The surface that this binder covers is a shallow, mixed stretch of peptide deformylase, the bacterial enzyme that trims the formyl group from newly made proteins. Acidic side chains line much of it, greasy and aromatic ones lie between them, and a few strand and loop segments expose backbone that can form hydrogen bonds. The binder is a minibinder of 79 residues. It meets this surface with its first helix, its fourth helix and the loop that ends the chain.

Target, peptide deformylase: MSIVKYGEAVLRNKTKPVVDFDDRLRKTIEQMKAKMFEANGVGLAATQVGLDLALFVAKLGEEVYAFVNPVIVPLSMEKNKDEEGCLSVPGVWVEVERFERIRLRAQYPDGKEVDLELEGYHARIVQHEVDHLNGVLIIDRIPPKKRREISEQLDEIARNN
Starting binder: FSSFLNEVDFRDLMQLLKDVERDLPEIRDAMMSDPDYKELMRLRKEFRRTKDERVLMEMRRLLRRLAEKFGFEEYVPQQ

Here is the predicted structure of the unmutated complex.
């Protein structure tokens, strides 16, 4: 299992729902958690490991959670700006605007329902990962001027991949 | 839920900085003299007193600036 880099088509997929909550799914999740830890990430989406599945893992506090078939909605219109980095766009840190508070609905790997209110940094992590499941990268959320400033760096990532 | 998560995040950030100082002793003196490091240490005290998430967010920003300045970007977790 390797991390897919910018330029690869799977990063632009709109993912498919998971329908089978079986041991194969749970094994995939454990591999994703291990890969996230190895790469020093706080989040990893299935498309980042070449899988067209609505699934991500995230470190929220001390625990690493897996969320299957996630849906998020903002709990207010309040937003914040902070820098984000992405394991699929190495060396790139950009300022991204996110909702301050969200509601996350999903399933755990065993199929049990998840319903969480998240705020701040943890809401930011989850919004980042859900973007991946919709084929959205952090470079899609920056002004055109900033996108142009990093375009050569992005071309180099794509060539070296 | 959120206040306990912030305490864990603070602990993790402080541990990251300790790891950098242990692993990269050659940058330690220069880093500790840097205004961003001094502000980070001031904000550490502020967070302990207030537990304000906005303080923690600013601490992360300073840590990223230090990482870029002193060459330890690989220590900073990515989303």

All structures and outcomes here are computed, not measured: they are what a structure prediction model expects, and real binding may differ.

In the starting model, the binder's helix 1 faces the target's Lys59, Glu62, Glu119 and His122. Helix 4 lies along the target's Lys81, Asp82, Glu83 and Tyr121. The closing loop runs past the target's Asn40, Val42, Gly85 and Trp93. This design is the first current lead, and each round applies two mutations to whichever design leads at the time.

Round 1. R60L and R64H both fall on helix 4. In the current lead, the binder's Arg60 lies against the target's Tyr121, while Arg64 forms salt bridges with the target's Asp82 and Glu83 and rests on Glu83 and Trp93. What happens when leucine and histidine take over?

Result: The modelled interaction gets much weaker, and the current lead stays. The model no longer finds a convincing placement, so there are no new contacts to read. A likely factor is the loss of positive charge beside an acidic patch, though the two mutations can't be separated.

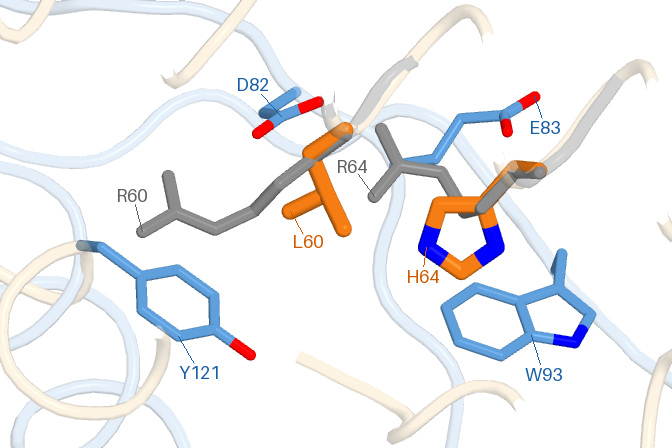
Close-up of R64H and R60L laid onto the earlier design's pose, near the target's Asp82, Glu83, Trp93 and Tyr121, with old side chains gray, new ones orange and the target's residues blue. Here and below, any dashes link polar atoms that lie close in one sampled model; the text follows the consensus of the predictions, so the two can differ.

Round 2. F1L and Q78S change the two ends of the chain. The binder's Phe1 only grazes the target's Leu118. Gln78 pairs backbone to backbone with the target's Asn40 and Val42, and its side chain covers Gly85, Cys86, Leu87 and Trp93. Can smaller residues do these jobs?

Result: By the model, this variant is far less likely to bind, and it is set aside. The binder's position on the target becomes uncertain. Serine is much shorter than glutamine and probably covers less of the surface around the target's Trp93, but F1L may also contribute.

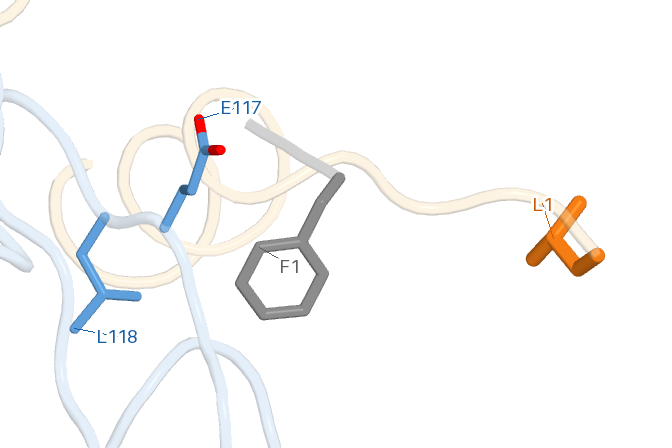
Close-up of F1L laid onto the earlier design's pose, with the target's Glu117 and Leu118.

Round 3. L5H is in helix 1, where the binder's Leu5 sits against the target's His122. Q79Y is at the last residue. There, Gln79 touches the target's Glu84 and His128, pairs with Gly85 through its backbone, and uses its side chain to hydrogen-bond with Tyr121 and the backbone of Gly85. Does a ring at each position help?

Result: Predicted binding is greatly reduced, so the lead is unchanged. No reliable pose remains for either new residue. Tyrosine is considerably bulkier than glutamine and may not fit at the chain's end, although L5H could be equally responsible.

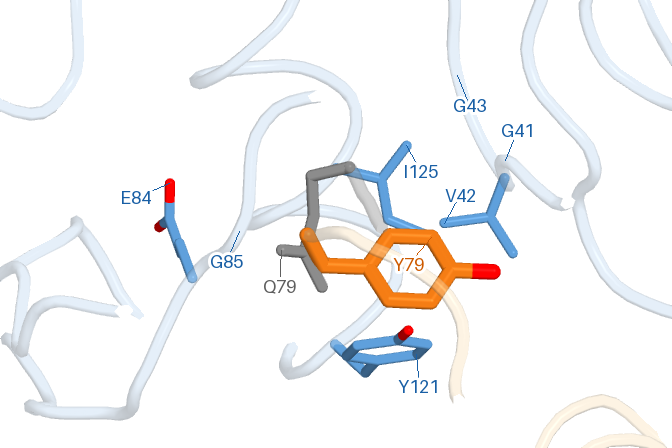
Close-up of Q79Y laid onto the earlier design's pose, with the target's Gly41, Val42, Gly43, Glu84, Gly85, Tyr121 and Ile125.

Round 4. F1I alters the residue that grazes the target's Leu118. R11N alters helix 1, where the binder's Arg11 rests on the target's Glu62 and forms a salt bridge with it. How does the design fare with isoleucine and asparagine?

Result: The modelled interaction gets weaker, and neither mutation is kept. Ile1 and Asn11 both lack lasting contact with the target. Asparagine is shorter than arginine and carries no charge, so it can't replace the salt bridge to the target's Glu62, which probably accounts for part of the loss.

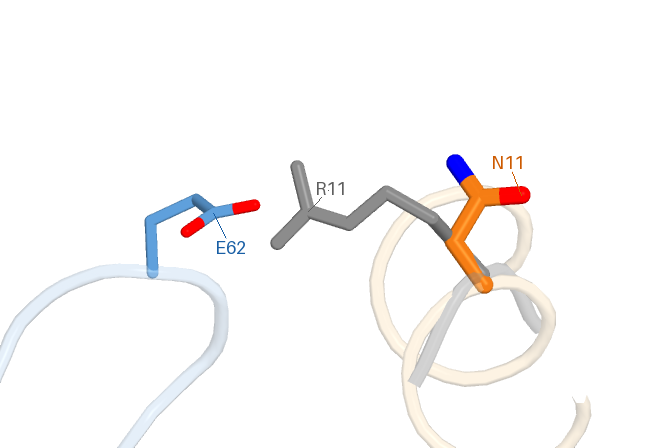
Close-up of R11N, with the target's Glu62.

Round 5. D12V removes the binder's Asp12, the helix 1 residue that forms a salt bridge with the target's Lys59. R60Q changes the helix 4 arginine lying on the target's Tyr121. Can the interface do without these two charges?

Result: It seems not, since the variant is much less likely to bind, by the model, and the current lead holds. The predicted placement falls apart. Valine can't pair with the target's Lys59, which may matter here, but R60Q came with it and the blame can't be divided.

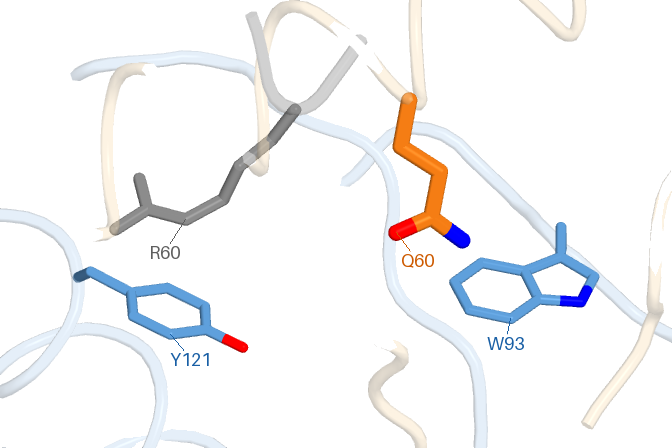
Close-up of R60Q, with the target's Trp93 and Tyr121.

Round 6. E74Q and Y75R are neighbors in the closing loop. The binder's Glu74 and Tyr75 each reach the target's Asn40 through a backbone hydrogen bond. What follows when both side chains are exchanged?

Result: Predicted binding is essentially unchanged, and the lead keeps its original residues. Gln74 and Arg75 still make the backbone hydrogen bonds to the target's Asn40. Because the side chains aren't the part making these contacts, swapping them probably costs little. Elsewhere, the binder's Phe1 now rests on the target's Leu118 and Glu53 on Gly120, with no net benefit.

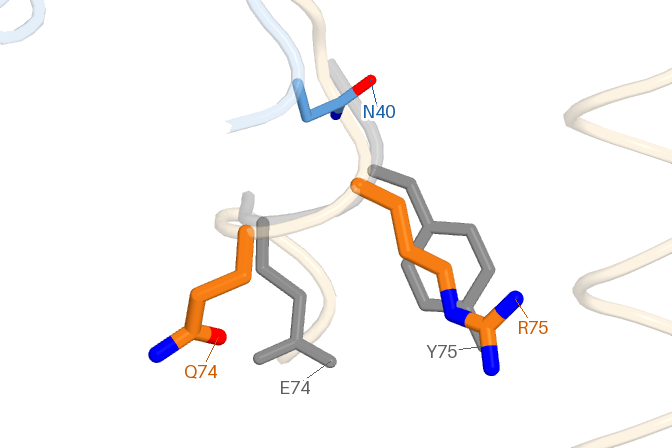
Close-up of E74Q and Y75R, with the target's Asn40.

Round 7. R60M gives the arginine above the target's Tyr121 an uncharged, flexible replacement. E74K reverses the charge at a loop residue whose backbone bonds to the target's Asn40. Is this pair tolerated?

Result: No. The modelled interaction gets far weaker, and both mutations are dropped. The binder loses its dependable pose. Methionine is long but lacks arginine's charge, which may be what position 60 misses; still, every change there so far has come with a partner, here E74K.

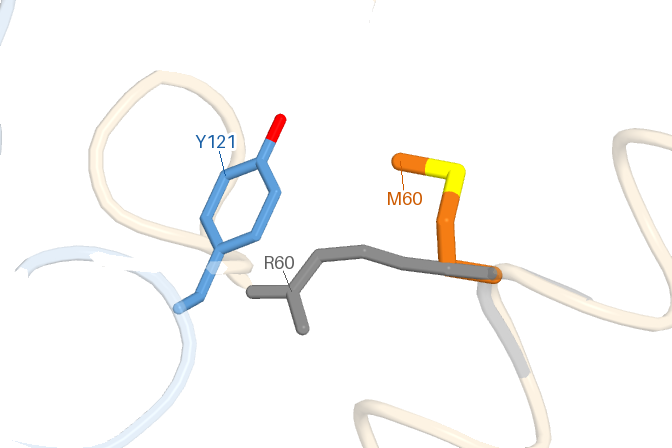
Close-up of R60M laid onto the earlier design's pose, with the target's Tyr121.

Round 8. F1L returns, now with R64I. The binder's Phe1 has only slight contact with the target's Leu118, whereas Arg64 combines salt bridges to the target's Asp82 and Glu83 with packing on Glu83 and Trp93. What if position 64 keeps its bulk but loses its charge?

Result: Predicted binding drops sharply, and the lead stays as it was. Ile64 still covers the target's Glu83 and Trp93, but it can't form salt bridges, a likely weakness beside two acids. The binder's Arg61 also loses its salt bridge with the target's Asp82, Met57 moves onto Asn80, and Leu1 finds no stable partner.

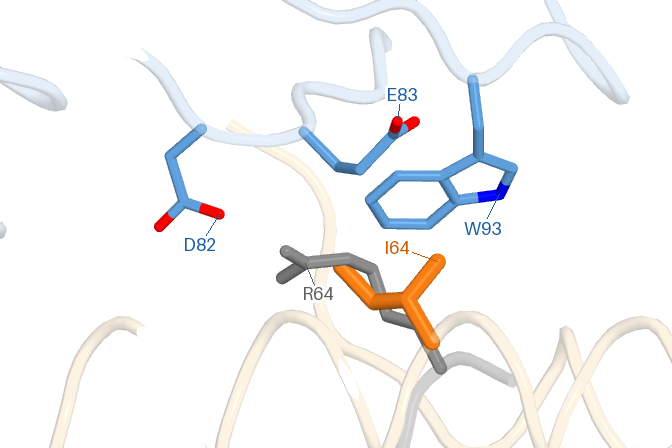
Close-up of R64I, with the target's Asp82, Glu83 and Trp93.

Round 9. V8I enlarges a helix 1 residue that sits on the target's Gly61 and Glu62. Q79A trims the last residue, whose side chain touches the target's Glu84 and His128 and hydrogen-bonds with Tyr121 and the backbone of Gly85. Does the trade pay?

Result: The variant is less likely to bind, by the model, so neither mutation is adopted. Ile8 keeps the contacts of Val8. Ala79 holds its backbone pairing with the target's Gly85 and still meets His128, but the rest is gone. Alanine is probably too small to fill this site.

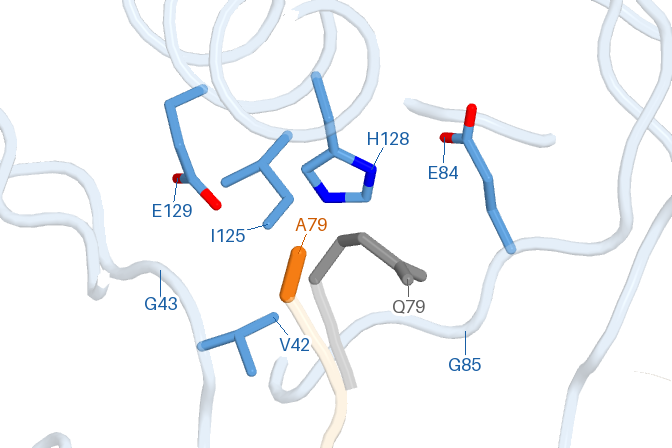
Close-up of Q79A, with the target's Val42, Gly43, Glu84, Gly85, Ile125, His128 and Glu129.

Round 10. R61K and R64K replace two helix 4 arginines with lysines. The binder's Arg61 hydrogen-bonds to the backbone of the target's Lys81 and forms a salt bridge with Asp82. Arg64 forms salt bridges with Asp82 and Glu83 and lies on Glu83 and Trp93. Is positive charge enough?

Result: Apparently not. Predicted binding is greatly reduced, and the arginines remain. No trustworthy pose emerges. Arginine's broad, flat end group can make more hydrogen bonds than lysine's, which may explain why keeping the charge doesn't suffice, though the two positions aren't tested apart.

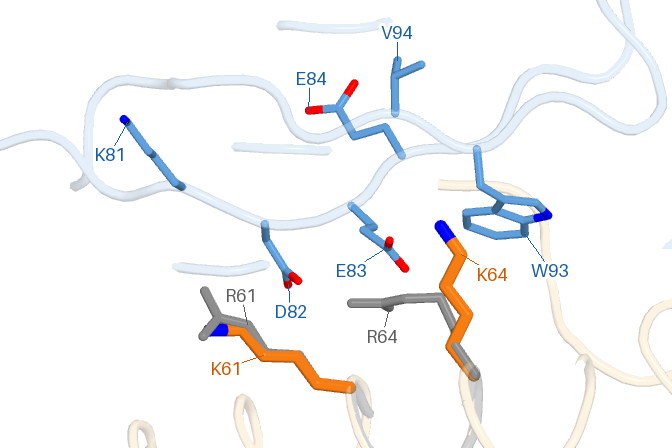
Close-up of R64K and R61K laid onto the earlier design's pose, with the target's Lys81, Asp82, Glu83, Glu84, Trp93 and Val94.

Round 11. S2Y alters the start of helix 1, where the binder's Ser2 hydrogen-bonds with the target's Glu119 and sits against it. E53R alters helix 4, where Glu53 bonds to the backbone of the target's Tyr121 but lies near Glu100, a like charge. Does removing that clash of charges pay off?

Result: Not in this pairing: the modelled interaction gets much weaker, and the lead survives. The model can't place the binder securely. Tyrosine is far larger than serine and may crowd the start of the helix, but E53R also gives up a glutamate with a useful hydrogen bond.

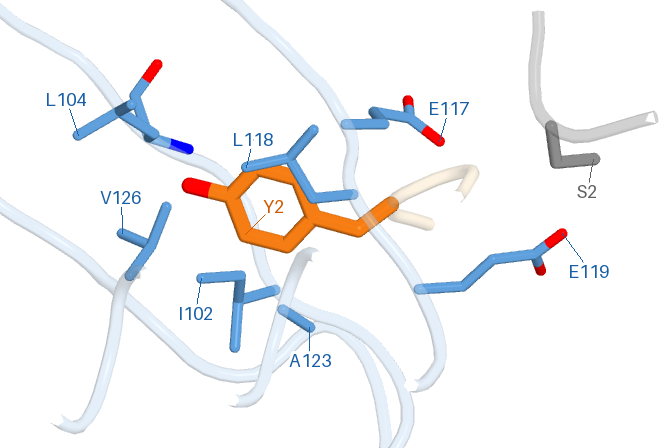
Close-up of S2Y laid onto the earlier design's pose, with the target's Ile102, Leu104, Glu117, Leu118, Glu119, Ala123 and Val126.

Round 12. M57Q is on helix 4, where the binder's Met57 makes only marginal contact with the target's Lys81 and Asp82. Q78K is in the closing loop, where Gln78 pairs with the backbone of the target's Asn40 and Val42 and covers Gly85, Cys86, Leu87 and Trp93. What do these polar replacements do?

Result: Predicted binding is improved, and the design carrying both mutations becomes the current lead. Gln57 now hydrogen-bonds to the backbone of the target's Lys81 and rests on Asp82, while Lys78 keeps all the contacts of Gln78. The new contacts point to glutamine's polar side chain as a likely source of the gain, but neither mutation is tested alone.

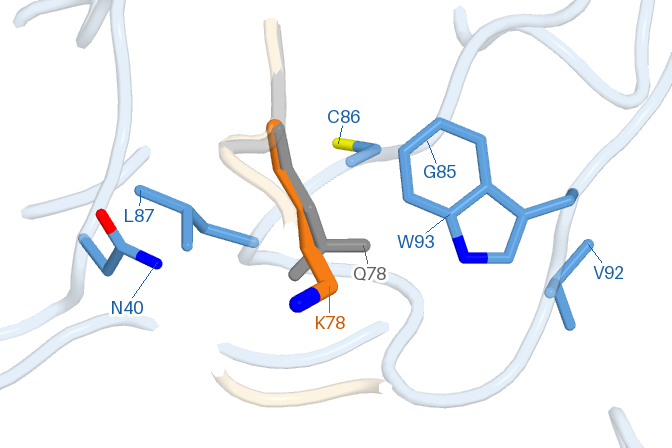
Close-up of Q78K, with the target's Asn40, Gly85, Cys86, Leu87, Val92 and Trp93.

Round 13. S2L puts a greasy residue where the binder's Ser2 sits against the target's Glu119. R64H revisits the arginine that, in this lead, forms a salt bridge with the target's Glu83 and lies over Glu83 and Trp93. Does the improved background absorb these changes?

Result: It doesn't. The variant is far less likely to bind, by the model, and the lead of round 12 stands. Its pose can't be relied on. Leucine offers nothing polar to the target's Glu119, a plausible handicap, with R64H an equally open suspect.

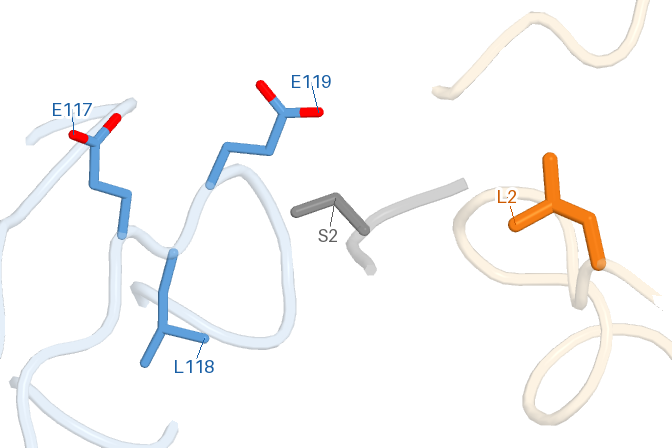
Close-up of S2L laid onto the earlier design's pose, with the target's Glu117, Leu118 and Glu119.

Round 14. L5M exchanges one greasy side chain for another where the binder's Leu5 touches the target's Leu60 and His122. K78P changes a residue that pairs through its backbone with the target's Asn40 and Val42 and covers Gly85, Cys86, Leu87 and Trp93. Is proline acceptable there?

Result: Predicted binding is strongly reduced, and Leu5 and Lys78 stay. The predicted arrangement isn't dependable. Proline's backbone has less capacity for hydrogen bonding than other residues', a probable problem where backbone pairing matters, although L5M isn't cleared.

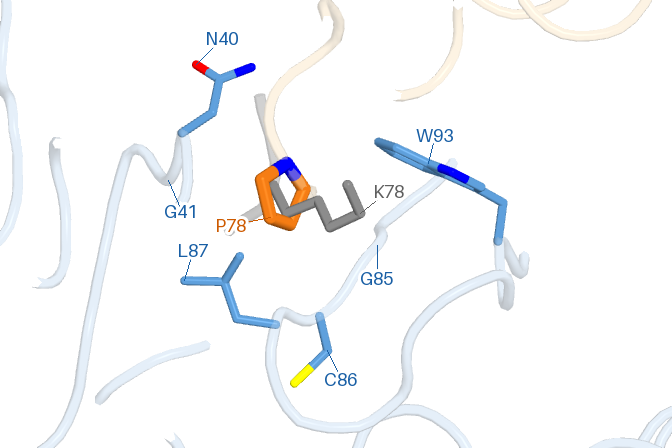
Close-up of K78P laid onto the earlier design's pose, with the target's Asn40, Gly41, Gly85, Cys86, Leu87 and Trp93.

Round 15. V76A shrinks the loop valine that rests on the target's Trp93. Q79Y is tried again at the last residue, where Gln79 contacts the target's Glu84, Gly85, Tyr121 and His128. Does tyrosine do better with a smaller neighbor?

Result: The modelled interaction gets much weaker once more, and the lead is kept. Neither new residue has a well-defined position. Tyrosine's size again looks like a possible obstacle, but V76A also leaves less side chain to cover the target's Trp93.

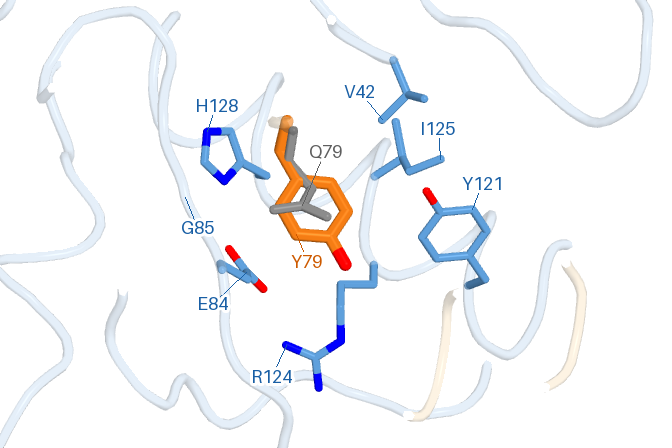
Close-up of Q79Y, with the target's Val42, Glu84, Gly85, Tyr121, Arg124, Ile125 and His128.

Round 16. R64K again offers lysine to the target's Glu83 and Trp93, where the binder's Arg64 forms a salt bridge and packs. V76I slightly enlarges the residue resting on the target's Trp93. Does lysine work when Arg61 is left alone?

Result: Not with this partner. Predicted binding falls steeply, and the lead doesn't change. The model is unsure where the binder sits. Lysine lacks arginine's flat end group, which may matter beside the target's Trp93, but V76I clouds the reading.

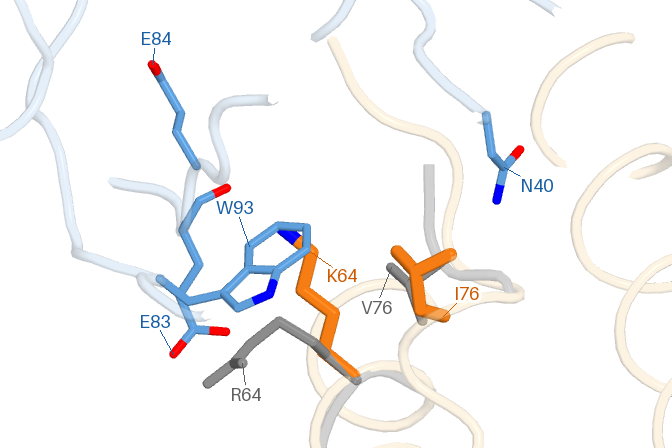
Close-up of R64K and V76I laid onto the earlier design's pose, with the target's Asn40, Glu83, Glu84 and Trp93.

Round 17. E68R reverses the charge of a helix 4 residue that has no lasting contact with the target. Q79L replaces the last residue, giving up side-chain hydrogen bonds to the target's Tyr121 and the backbone of Gly85. Is that exchange worthwhile?

Result: Predicted binding is greatly improved, and both mutations enter the current lead. Arg68 forms a salt bridge with the target's Glu83. Leu79 covers the target's Glu84, Tyr121, Arg124, Ile125 and His128 and keeps its backbone pairing with Gly85. The binder's Gln57 and Arg64 also regain or add bonds to the target's Asp82. Opposite charge at 68 and a greasy side chain at 79 both look favorable, but their shares are unknown.

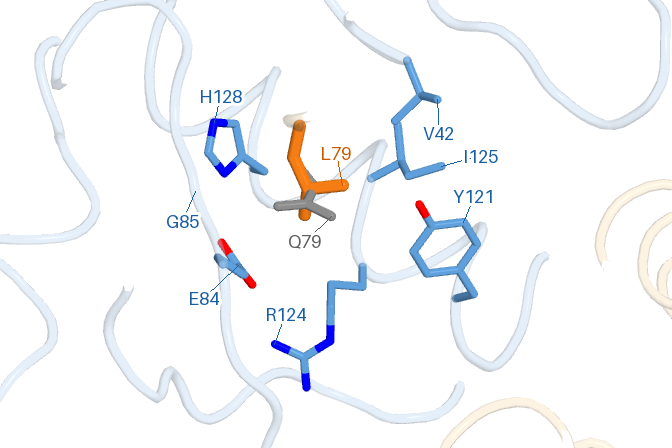
Close-up of Q79L, with the target's Val42, Glu84, Gly85, Tyr121, Arg124, Ile125 and His128.

Round 18. L5M returns at the helix 1 residue touching the target's Leu60 and His122. With it comes R64H, at the arginine now bridging the target's Asp82 and Glu83 and lying on Glu83 and Trp93. Can the stronger lead bear both?

Result: It can't, by the model: the variant is much less likely to bind, and the lead of round 17 remains. No firm pose is left. Histidine is shorter than arginine and mostly uncharged at neutral pH, a likely drawback beside two acids. The contacts don't explain what methionine does.

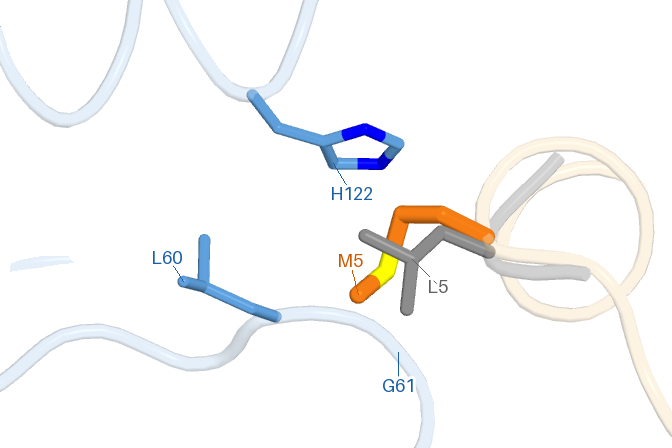
Close-up of L5M laid onto the earlier design's pose, with the target's Leu60, Gly61 and His122.

The best design overall is therefore the one from round 17, which carries M57Q, E68R, Q78K and Q79L. By the model, it is far more likely to bind than the starting design.

Best binder: FSSFLNEVDFRDLMQLLKDVERDLPEIRDAMMSDPDYKELMRLRKEFRRTKDERVLQEMRRLLRRLARKFGFEEYVPKL

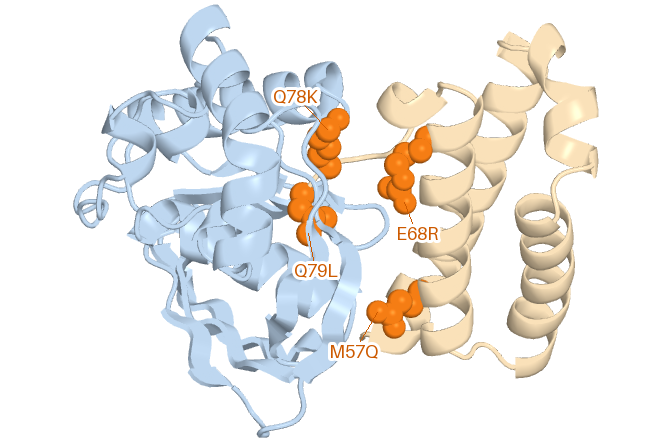
The whole final complex, with the target pale blue, the binder pale orange and the side chains that differ from the start shown as orange spheres.

What, then, does this target want from a binder? The predictions favor a helix that brings positive charge to the target's Asp82 and Glu83. Arginine is the residue to keep at binder positions 60, 61 and 64: every replacement tried there coincides with a large predicted loss, lysine included at 61 and 64, though always alongside a second mutation. Arginine at 68 and a polar glutamine at 57 fit the same surface, each with support from one favorable pair.

At the chain's end, the predictions favor backbone pairing with the target's Asn40, Val42 and Gly85. Side chains at 74 and 75 can vary somewhat, as the glutamine and arginine pair shows. Position 78 suits a long side chain such as glutamine or lysine; serine and proline appear only in failing pairs. Position 79 favors a mid-sized greasy residue: leucine appears in the strongest gain, alanine in a loss, and tyrosine in two large ones.

On helix 1, the safer course is to keep Ser2, Leu5, Arg11 and Asp12, which meet the target's Glu119, Leu60 and His122, Glu62 and Lys59. Changes at all four accompany predicted losses, but none is isolated. The things to avoid are uncharged residues facing the target's acids, bulk at the last position, and proline where the backbone must pair.